The target was an HTH hxlR-type domain-containing protein.

Target sequence: MAEAPKIEWCPAIASLQKVVGGKWKIEILFYVALAEVRHFGQLKRCLHGVSDSTLSKQLRELVADDFLERVDYGEVPPRVEYRLTRRGESFKPLIQAMWDWSEAEFEFSRAEAAQMRAARDELGIPQVR

Starting minibinder sequence: GYEEALYELLMKAGSKAEKRRIVKEYIDGGDFDEMVPIIKRLIPKVKSPDAREVLKTILAEVQ

Predicted structure:
């Protein structure tokens, strides 16, 4: 038998993994938190390859985990927004750090790099390069 | 609510393209989990074959 591990289980990291471990969760949080995207159709257009049913499920789970709130304005045609909760707002610096880290560590095409620079300029978020 | 408003707009719209745009507007701006049941309920209620076809087509696309 191998030596007993010093840390057998970490509930803090496990809890975070359960919440943000879904295929689209980090990207959803990115667009809502940093790009001010609020509507289902807007998110669908940003998340290449996601199905409507998968997106609705991911949104429902983020609402259940108190990262997003669903706001129905009761208008016709419908105006339903997905917004950060207080918990979601507190996670925003981590989303920013993930973006910065990914730009530093991964290789991107010239077109992709230009797209990321333009996005930061539009959002008023400092360039990392 | 949304079901009654959508019904009225679908009966007024003159083309399949316009009907499709209206249904997509409701899905895109609304809550997908609420809109699917509304679309399903409207299929037997609409009196226009074009409206019924649009609703069925969109429902198949989003499933």

All structures and binding effects here were computed, not measured, and could be mistaken.

The first variant made the replacements Y2F, E25K and Y26L in the binder. Its predicted affinity was severely compromised, and the starting design remained the current lead. In that design, binder Y2 hydrogen-bonded to target D72 and rested against V76 and P78 in a target loop. Binder E25 touched P77 of the same loop, and binder Y26 covered P77 and P78. The variant could not be placed reliably on the target. Aromatic rings stack well on prolines, so losing the ring at position 26 was one plausible cause.

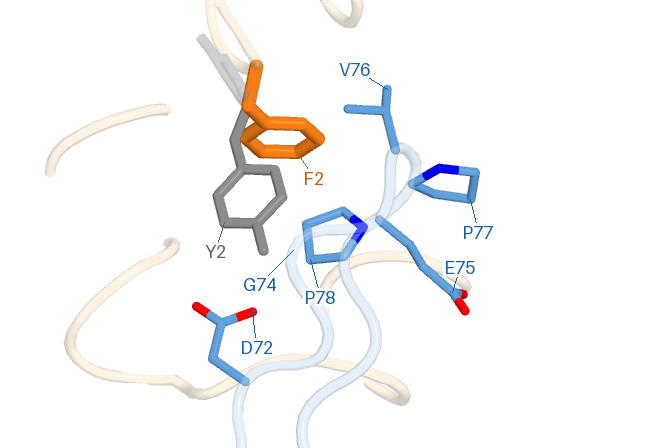
Binder Y2F, with the old side chain in gray, the new one in orange, and target D72, G74, E75, V76, P77 and P78 in blue. Only one of the repeated predictions is pictured each time, with dashes for its possible hydrogen bonds; the text follows the consensus of the predictions, so the two can differ.

The pair I27V and D33T was predicted to be highly unfavorable for binding and was dropped. In the current lead, binder I27 lay against target F40, while binder D33 formed a hydrogen bond to target S56 and a salt bridge to target R60. Valine shortened the hydrophobic side chain and threonine removed the charge, but with no dependable model of the complex, this variant alone could not show which mattered.

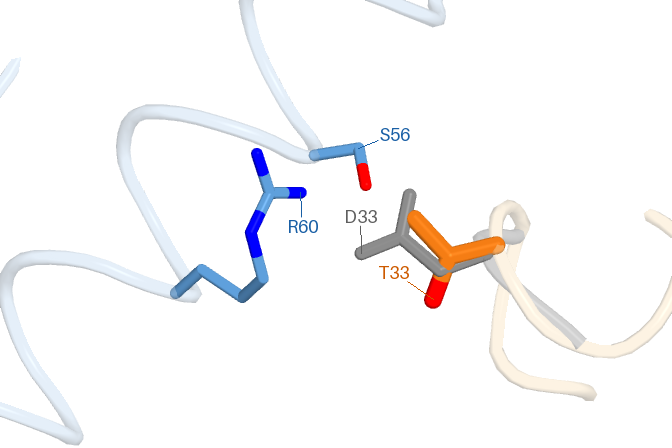
Binder D33T beside target S56 and R60.

Computed against the current lead, E25F, Y26I and E34W came out strongly negative for binding, and none was kept. Binder E25 and Y26 had met the target's loop prolines, and binder E34 had formed a salt bridge with target R70, despite lying near the like charge of target D72. No convincing bound arrangement emerged. The added hydrophobic surface apparently could not make up for losing the tyrosine ring, the charge pair or both.

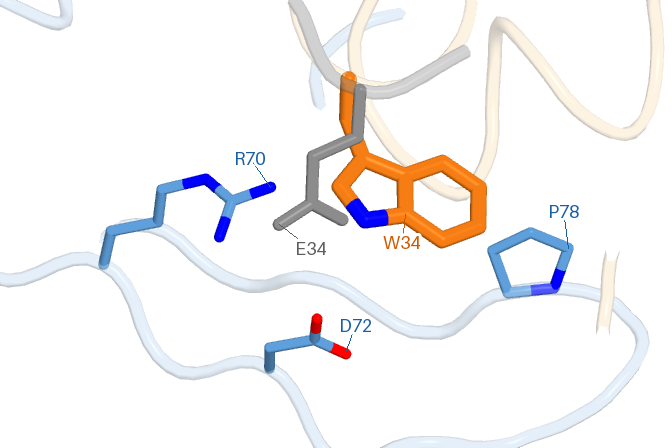
Binder E34W with target R70, D72 and P78.

With Y2T and V62L, there was reason to expect weaker binding, so the current lead stood. Binder T2 still touched target P78 but had lost the tyrosine's hydrogen bond to target D72 and its contact with V76. Binder E25 also came away from target P77. Leucine at binder position 62 met target D52 as valine had, which made the shorter side chain at position 2 the likelier cause.

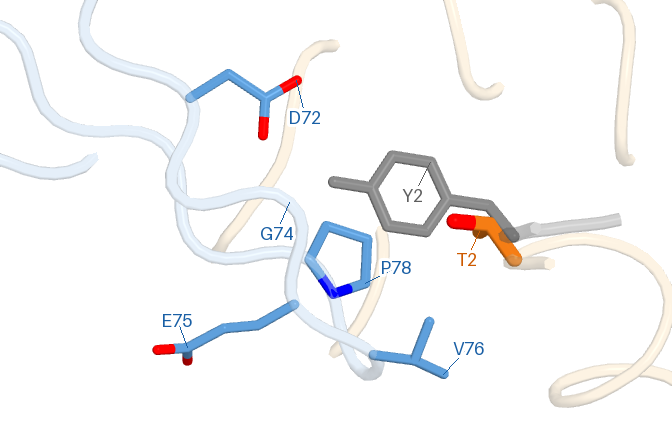
Binder Y2T near target D72, G74, E75, V76 and P78.

For Y26V, I27Y and F32N together, modelled affinity fell sharply, and the variant was set aside. Binder F32, in the third helix, had lain across target F40, D52 and S56, sharing F40 with binder I27. The replacements changed both of these hydrophobic partners and also took the ring away from the target's prolines. The resulting complex was too uncertain to assign the loss to any one of them.

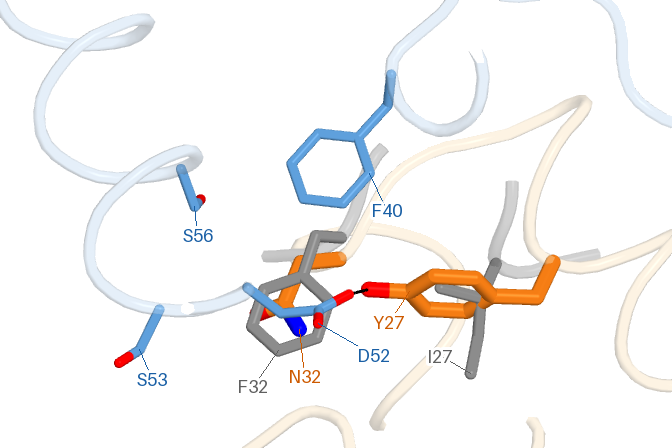
Binder F32N and I27Y with target F40, D52, S53 and S56.

Combining E25T with F32H was unfavorable for predicted binding, and the current lead was retained. The original residues had contacted target P77 and the patch around target F40, respectively, but the new contacts could not be established. Histidine is smaller and more polar than phenylalanine and may have covered that patch less well, although the replacement at binder position 25 could also have contributed.

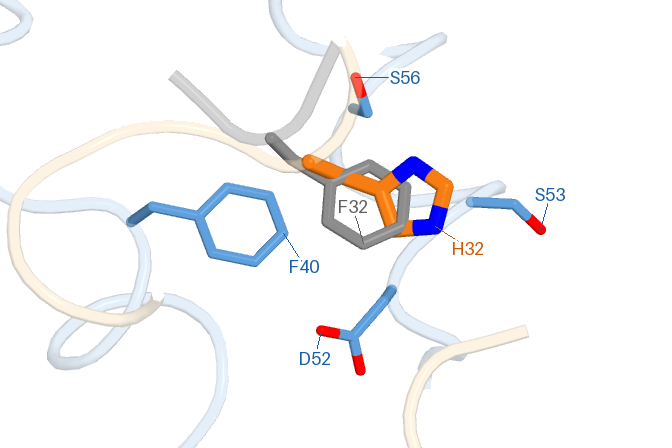
Binder F32H beside target F40, D52, S53 and S56.

The next variant carried A5T, D31S and F32P, and its computed effect on binding was negative relative to the current lead. It was not kept. Binder T5 preserved alanine's contact with target V76, while binder S31 offered target R70 a hydrogen bond in place of a salt bridge. Binder P32 touched target F40 and S56 but no longer reached D52, and binder I27 lost its contact with target F40. A missing charge pair and thinner cover of that aromatic ring were both reasonable explanations.

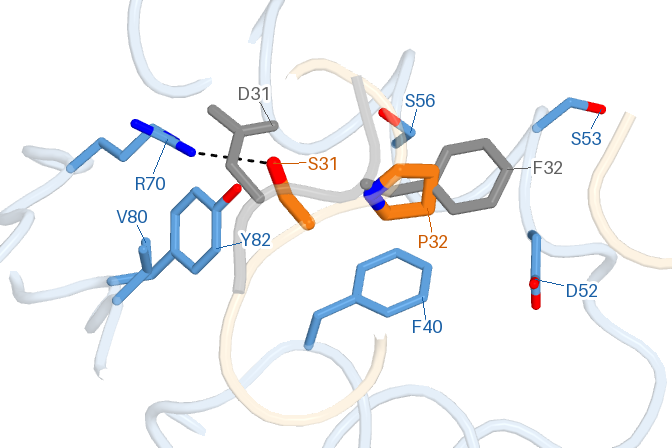
Binder F32P and D31S among target F40, D52, S53, S56, R70, V80 and Y82.

I27L with D33T was expected to leave binding neither stronger nor weaker, and the current lead stayed. Binder L27 only grazed target F40, and binder T33 rested on target R60 without aspartate's salt bridge or its hydrogen bond to target S56. Elsewhere, binder Y2 traded packing at target V76 for D72 and G74, binder Y26 left target P77, and binder M35 reached target P78. These shifts may have balanced out. This variant differed from the earlier I27V and D33T pair only at position 27, so alongside T33, leucine was tolerated much better than the shorter valine.

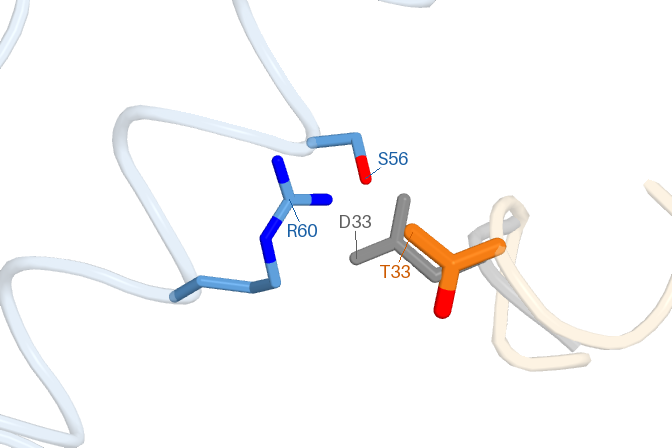
Binder D33T with target S56 and R60.

Predicted affinity for Y2F plus G29L was essentially unaltered, and neither was carried forward. Binder F2 kept the contacts with target V76 and P78 but lacked the hydroxyl that had bonded to D72. Binder L29 retained glycine's backbone hydrogen bond with target V80 and added contacts with target H39 and P78. Binder D28 gained a backbone hydrogen bond with target F40, while binder A5 and E25 lost their loop contacts. Position 29 evidently had room for a side chain, whose gains may have offset the losses.

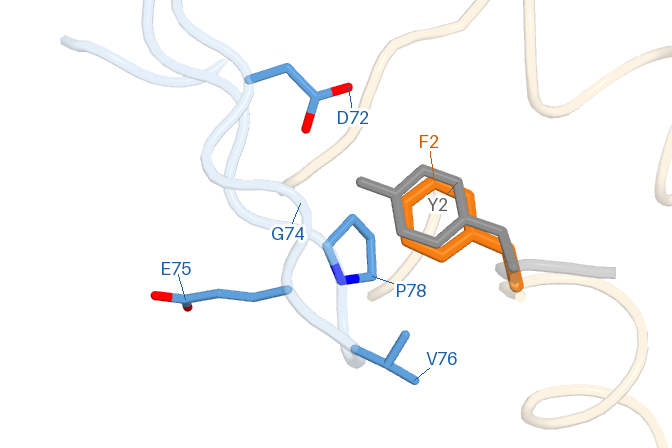
Binder Y2F alongside target D72, G74, E75, V76 and P78.

Y26W together with G29Y was favorable for binding in the prediction, and this variant became the current lead. Binder W26 spanned target V76 as well as the two prolines that tyrosine had covered. Binder Y29 leaned on target H39 and kept the backbone hydrogen bond with target V80. As with L29, binder D28 gained a backbone bond to target F40, and binder E25 left target P77. The larger rings probably buried more of the target's loop surfaces, though their separate contributions were not resolved.

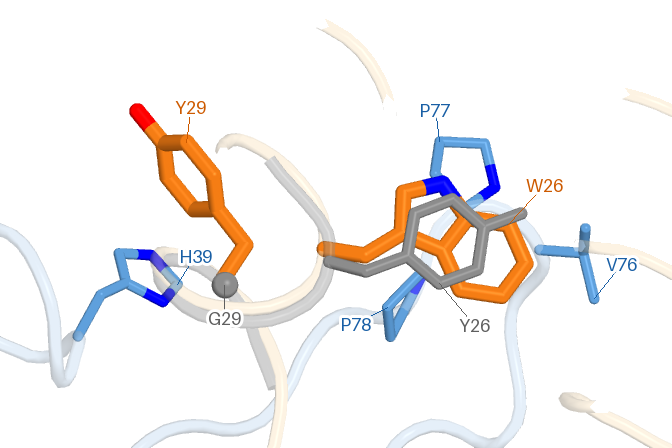
Binder Y26W and G29Y with target H39, V76, P77 and P78.

Set against this new lead, K19M, K24Q and V62I were computed to be about flat for binding and were not adopted. Binder positions 19 and 24 made no lasting contact with the target before or after replacement. Binder I62 met target D52 as valine had, and binder A5 lost its contact with target V76. The result was consistent with two changes outside the interface and a conservative one within it.

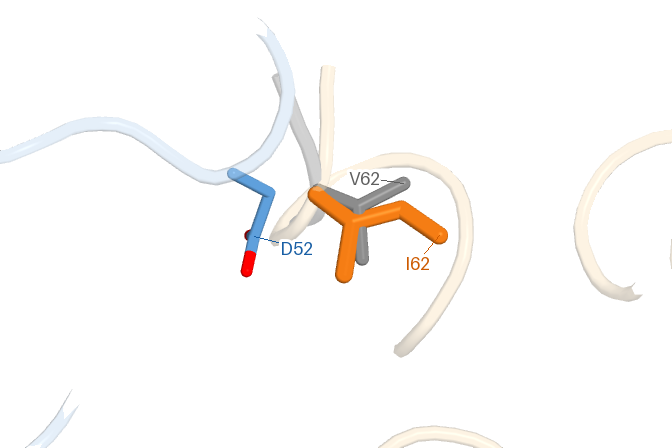
Binder V62I beside target D52.

For Y29E with F32G, there was reason to expect much weaker binding, and the current lead held. Binder E29 kept the backbone bond to target V80 but gave up the contact with H39. Binder G32 scarcely reached target F40 and S56, which phenylalanine had covered. Hydrogen bonds from binder D28 to target F40 and from binder D33 to target S56 also disappeared, although binder D31 gained one to target Y82. Removing two rings probably left too little surface buried, and glycine may also have loosened the third helix.

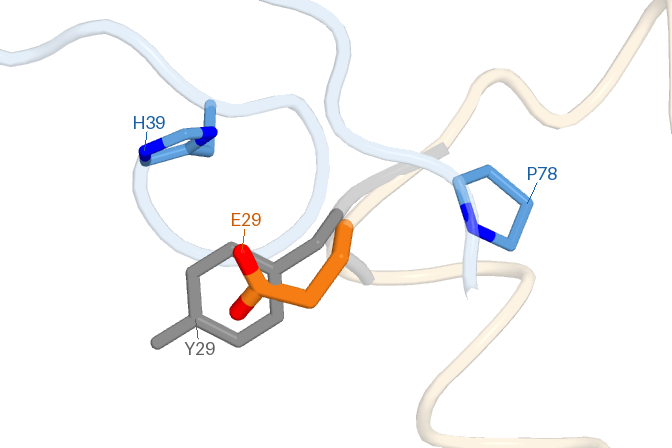
Binder Y29E with target H39 and P78.

Modelled affinity for W26Y, D28L and V62N was heavily compromised, so the variant was discarded. Returning to tyrosine at binder position 26 gave up target V76. Binder L28 kept its contact and backbone bond with target G41, but lost the salt bridge to target R45 and the backbone bond with F40. Binder Y2 also lost its hydrogen bond to target D72. A new hydrogen bond from binder N62 to target D52 did not compensate. The missing charge pair and reduced loop coverage may both have mattered.

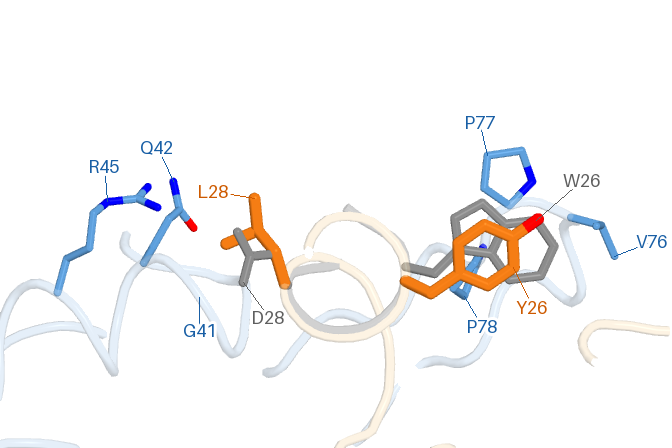
Binder D28L and W26Y among target G41, Q42, R45, V76, P77 and P78.

The combination of K19M, G30S and F32R was predicted to favor binding and became the current lead. Binder S30 settled against target P78, which glycine had only brushed. Binder R32 kept phenylalanine's contacts with target F40, D52 and S56 and extended to S53. Arginine's long aliphatic stem and charged tip plausibly suited this mix of aromatic and polar residues, although no salt bridge to target D52 was seen. Binder D31 gained contact with target F40 and a hydrogen bond to target Y82, losing its packing against R70 but keeping that salt bridge. Binder D33 lost its hydrogen bond to target S56. Binder M19 made no steady contact, so positions 30 and 32 were the likelier sources of the gain.

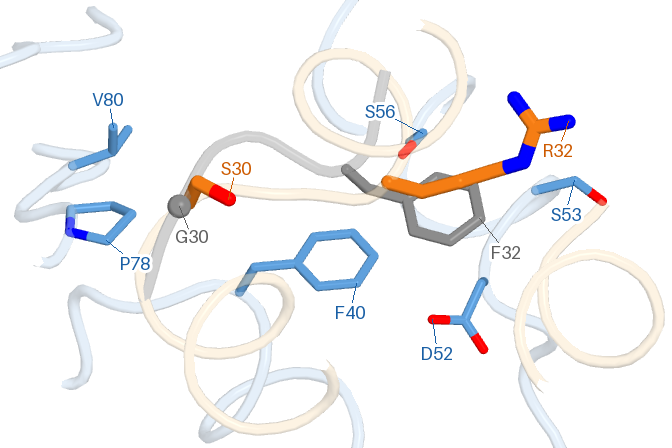
Binder F32R and G30S with target F40, D52, S53, S56, P78 and V80.

Computed against that lead, S30L and E61Y were strongly negative for binding and were left behind. Binder L30 still touched target P78 and added a hydrogen bond to target R70 involving the backbone. Binder Y61 found no steady partner, where glutamate had grazed target D52. Several contacts appeared elsewhere, but binder I27 lost target F40 and binder R32 lost target S56. The bulkier leucine may have shifted the binder, though the contacts did not explain so large a drop.

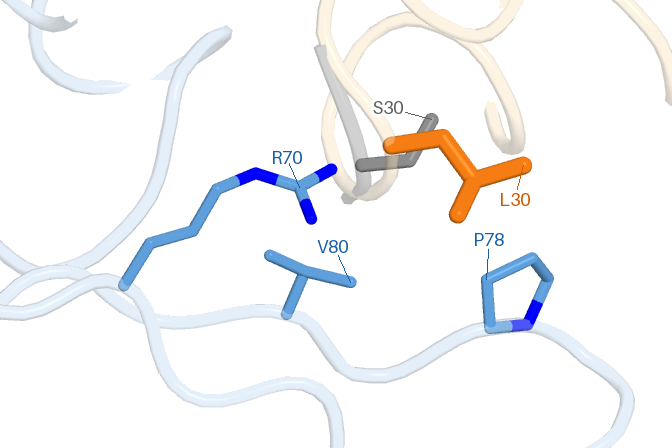
Binder S30L near target R70, P78 and V80.

Y2M with D33H was expected to make binding far weaker, and the current lead was unchanged. Binder M2 kept only target P78, losing tyrosine's contact with V76 and its hydrogen bond to D72, as threonine had. Binder H33 merely skimmed target S56 and R60, and aspartate's salt bridge was gone. Binder A5 regained target V76. Since an earlier variant had lost the same salt bridge with little net effect, the missing ring at position 2 was a plausible cause, but a penalty from histidine could not be excluded.

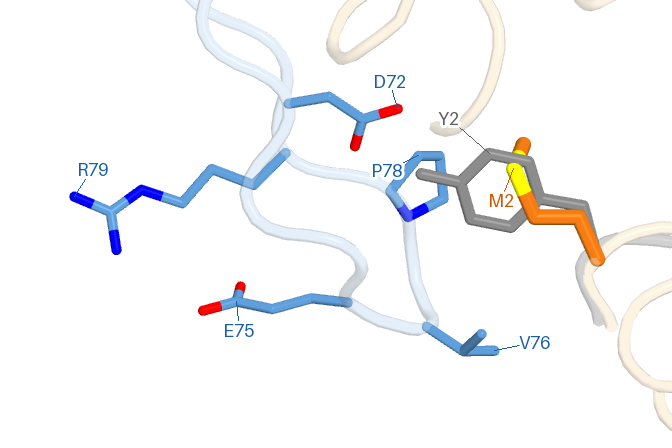
Binder Y2M with target D72, E75, V76, P78 and R79.

With Y29I, S30R and D33E, predicted affinity dropped steeply, and the variant was rejected. In the current lead, these binder positions had engaged target H39 and V80, target P78, and target R60, respectively. The variant gave no trustworthy bound structure. An arginine at binder position 30 might have crowded the interface or repelled target R70, but that remained conjecture.

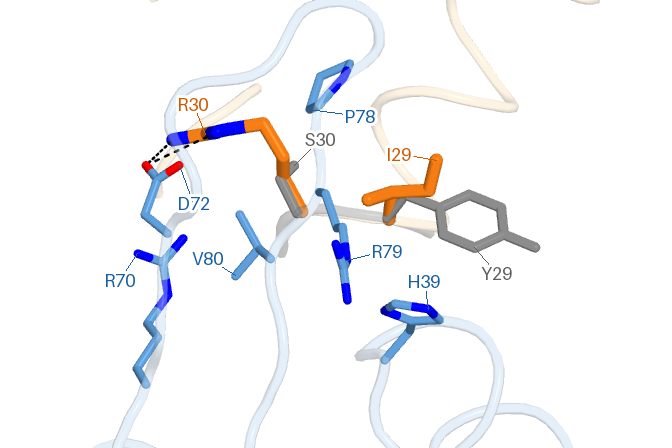
Binder S30R and Y29I among target H39, R70, D72, P78, R79 and V80.

The best design overall carried K19M, Y26W, G29Y, G30S and F32R. It was predicted to bind far better than the starting design, and its interface was modelled with confidence.

Final sequence: GYEEALYELLMKAGSKAEMRRIVKEWIDYSDRDEMVPIIKRLIPKVKSPDAREVLKTILAEVQ

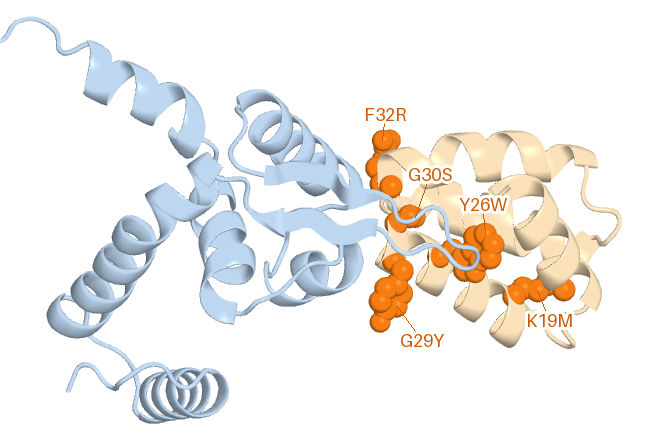
The whole final complex, with the target in pale blue, the binder in pale orange, and side chains that differ from the start as orange spheres.

Taken together, the predictions favored aromatic cover of the target's loops: binder Y2 and W26 over target V76 to P78, and binder Y29 against target H39. Around target F40, they favored isoleucine at binder position 27, with leucine tolerated, and a large side chain at position 32, with arginine there and a small serine at position 30 in the best combination. Backbone hydrogen bonds tied binder D28 to target F40 and G41, and binder Y29 to target V80. Acidic binder residues met the target's arginines, D28 pairing with R45, D33 with R60, and D31 and E34 with R70. Binder positions 19 and 24 appeared to matter little, and position 62 accepted isoleucine.

The predictions disfavored variants with nonaromatic residues at binder positions 2 or 26, valine at 27, leucine or arginine at 30, or residues smaller than phenylalanine at 32. Variants that removed the acid at 28, 31 or 34 also fared worse. Because every variant combined replacements, these preferences were inferred from groups of changes and were less certain for any single position.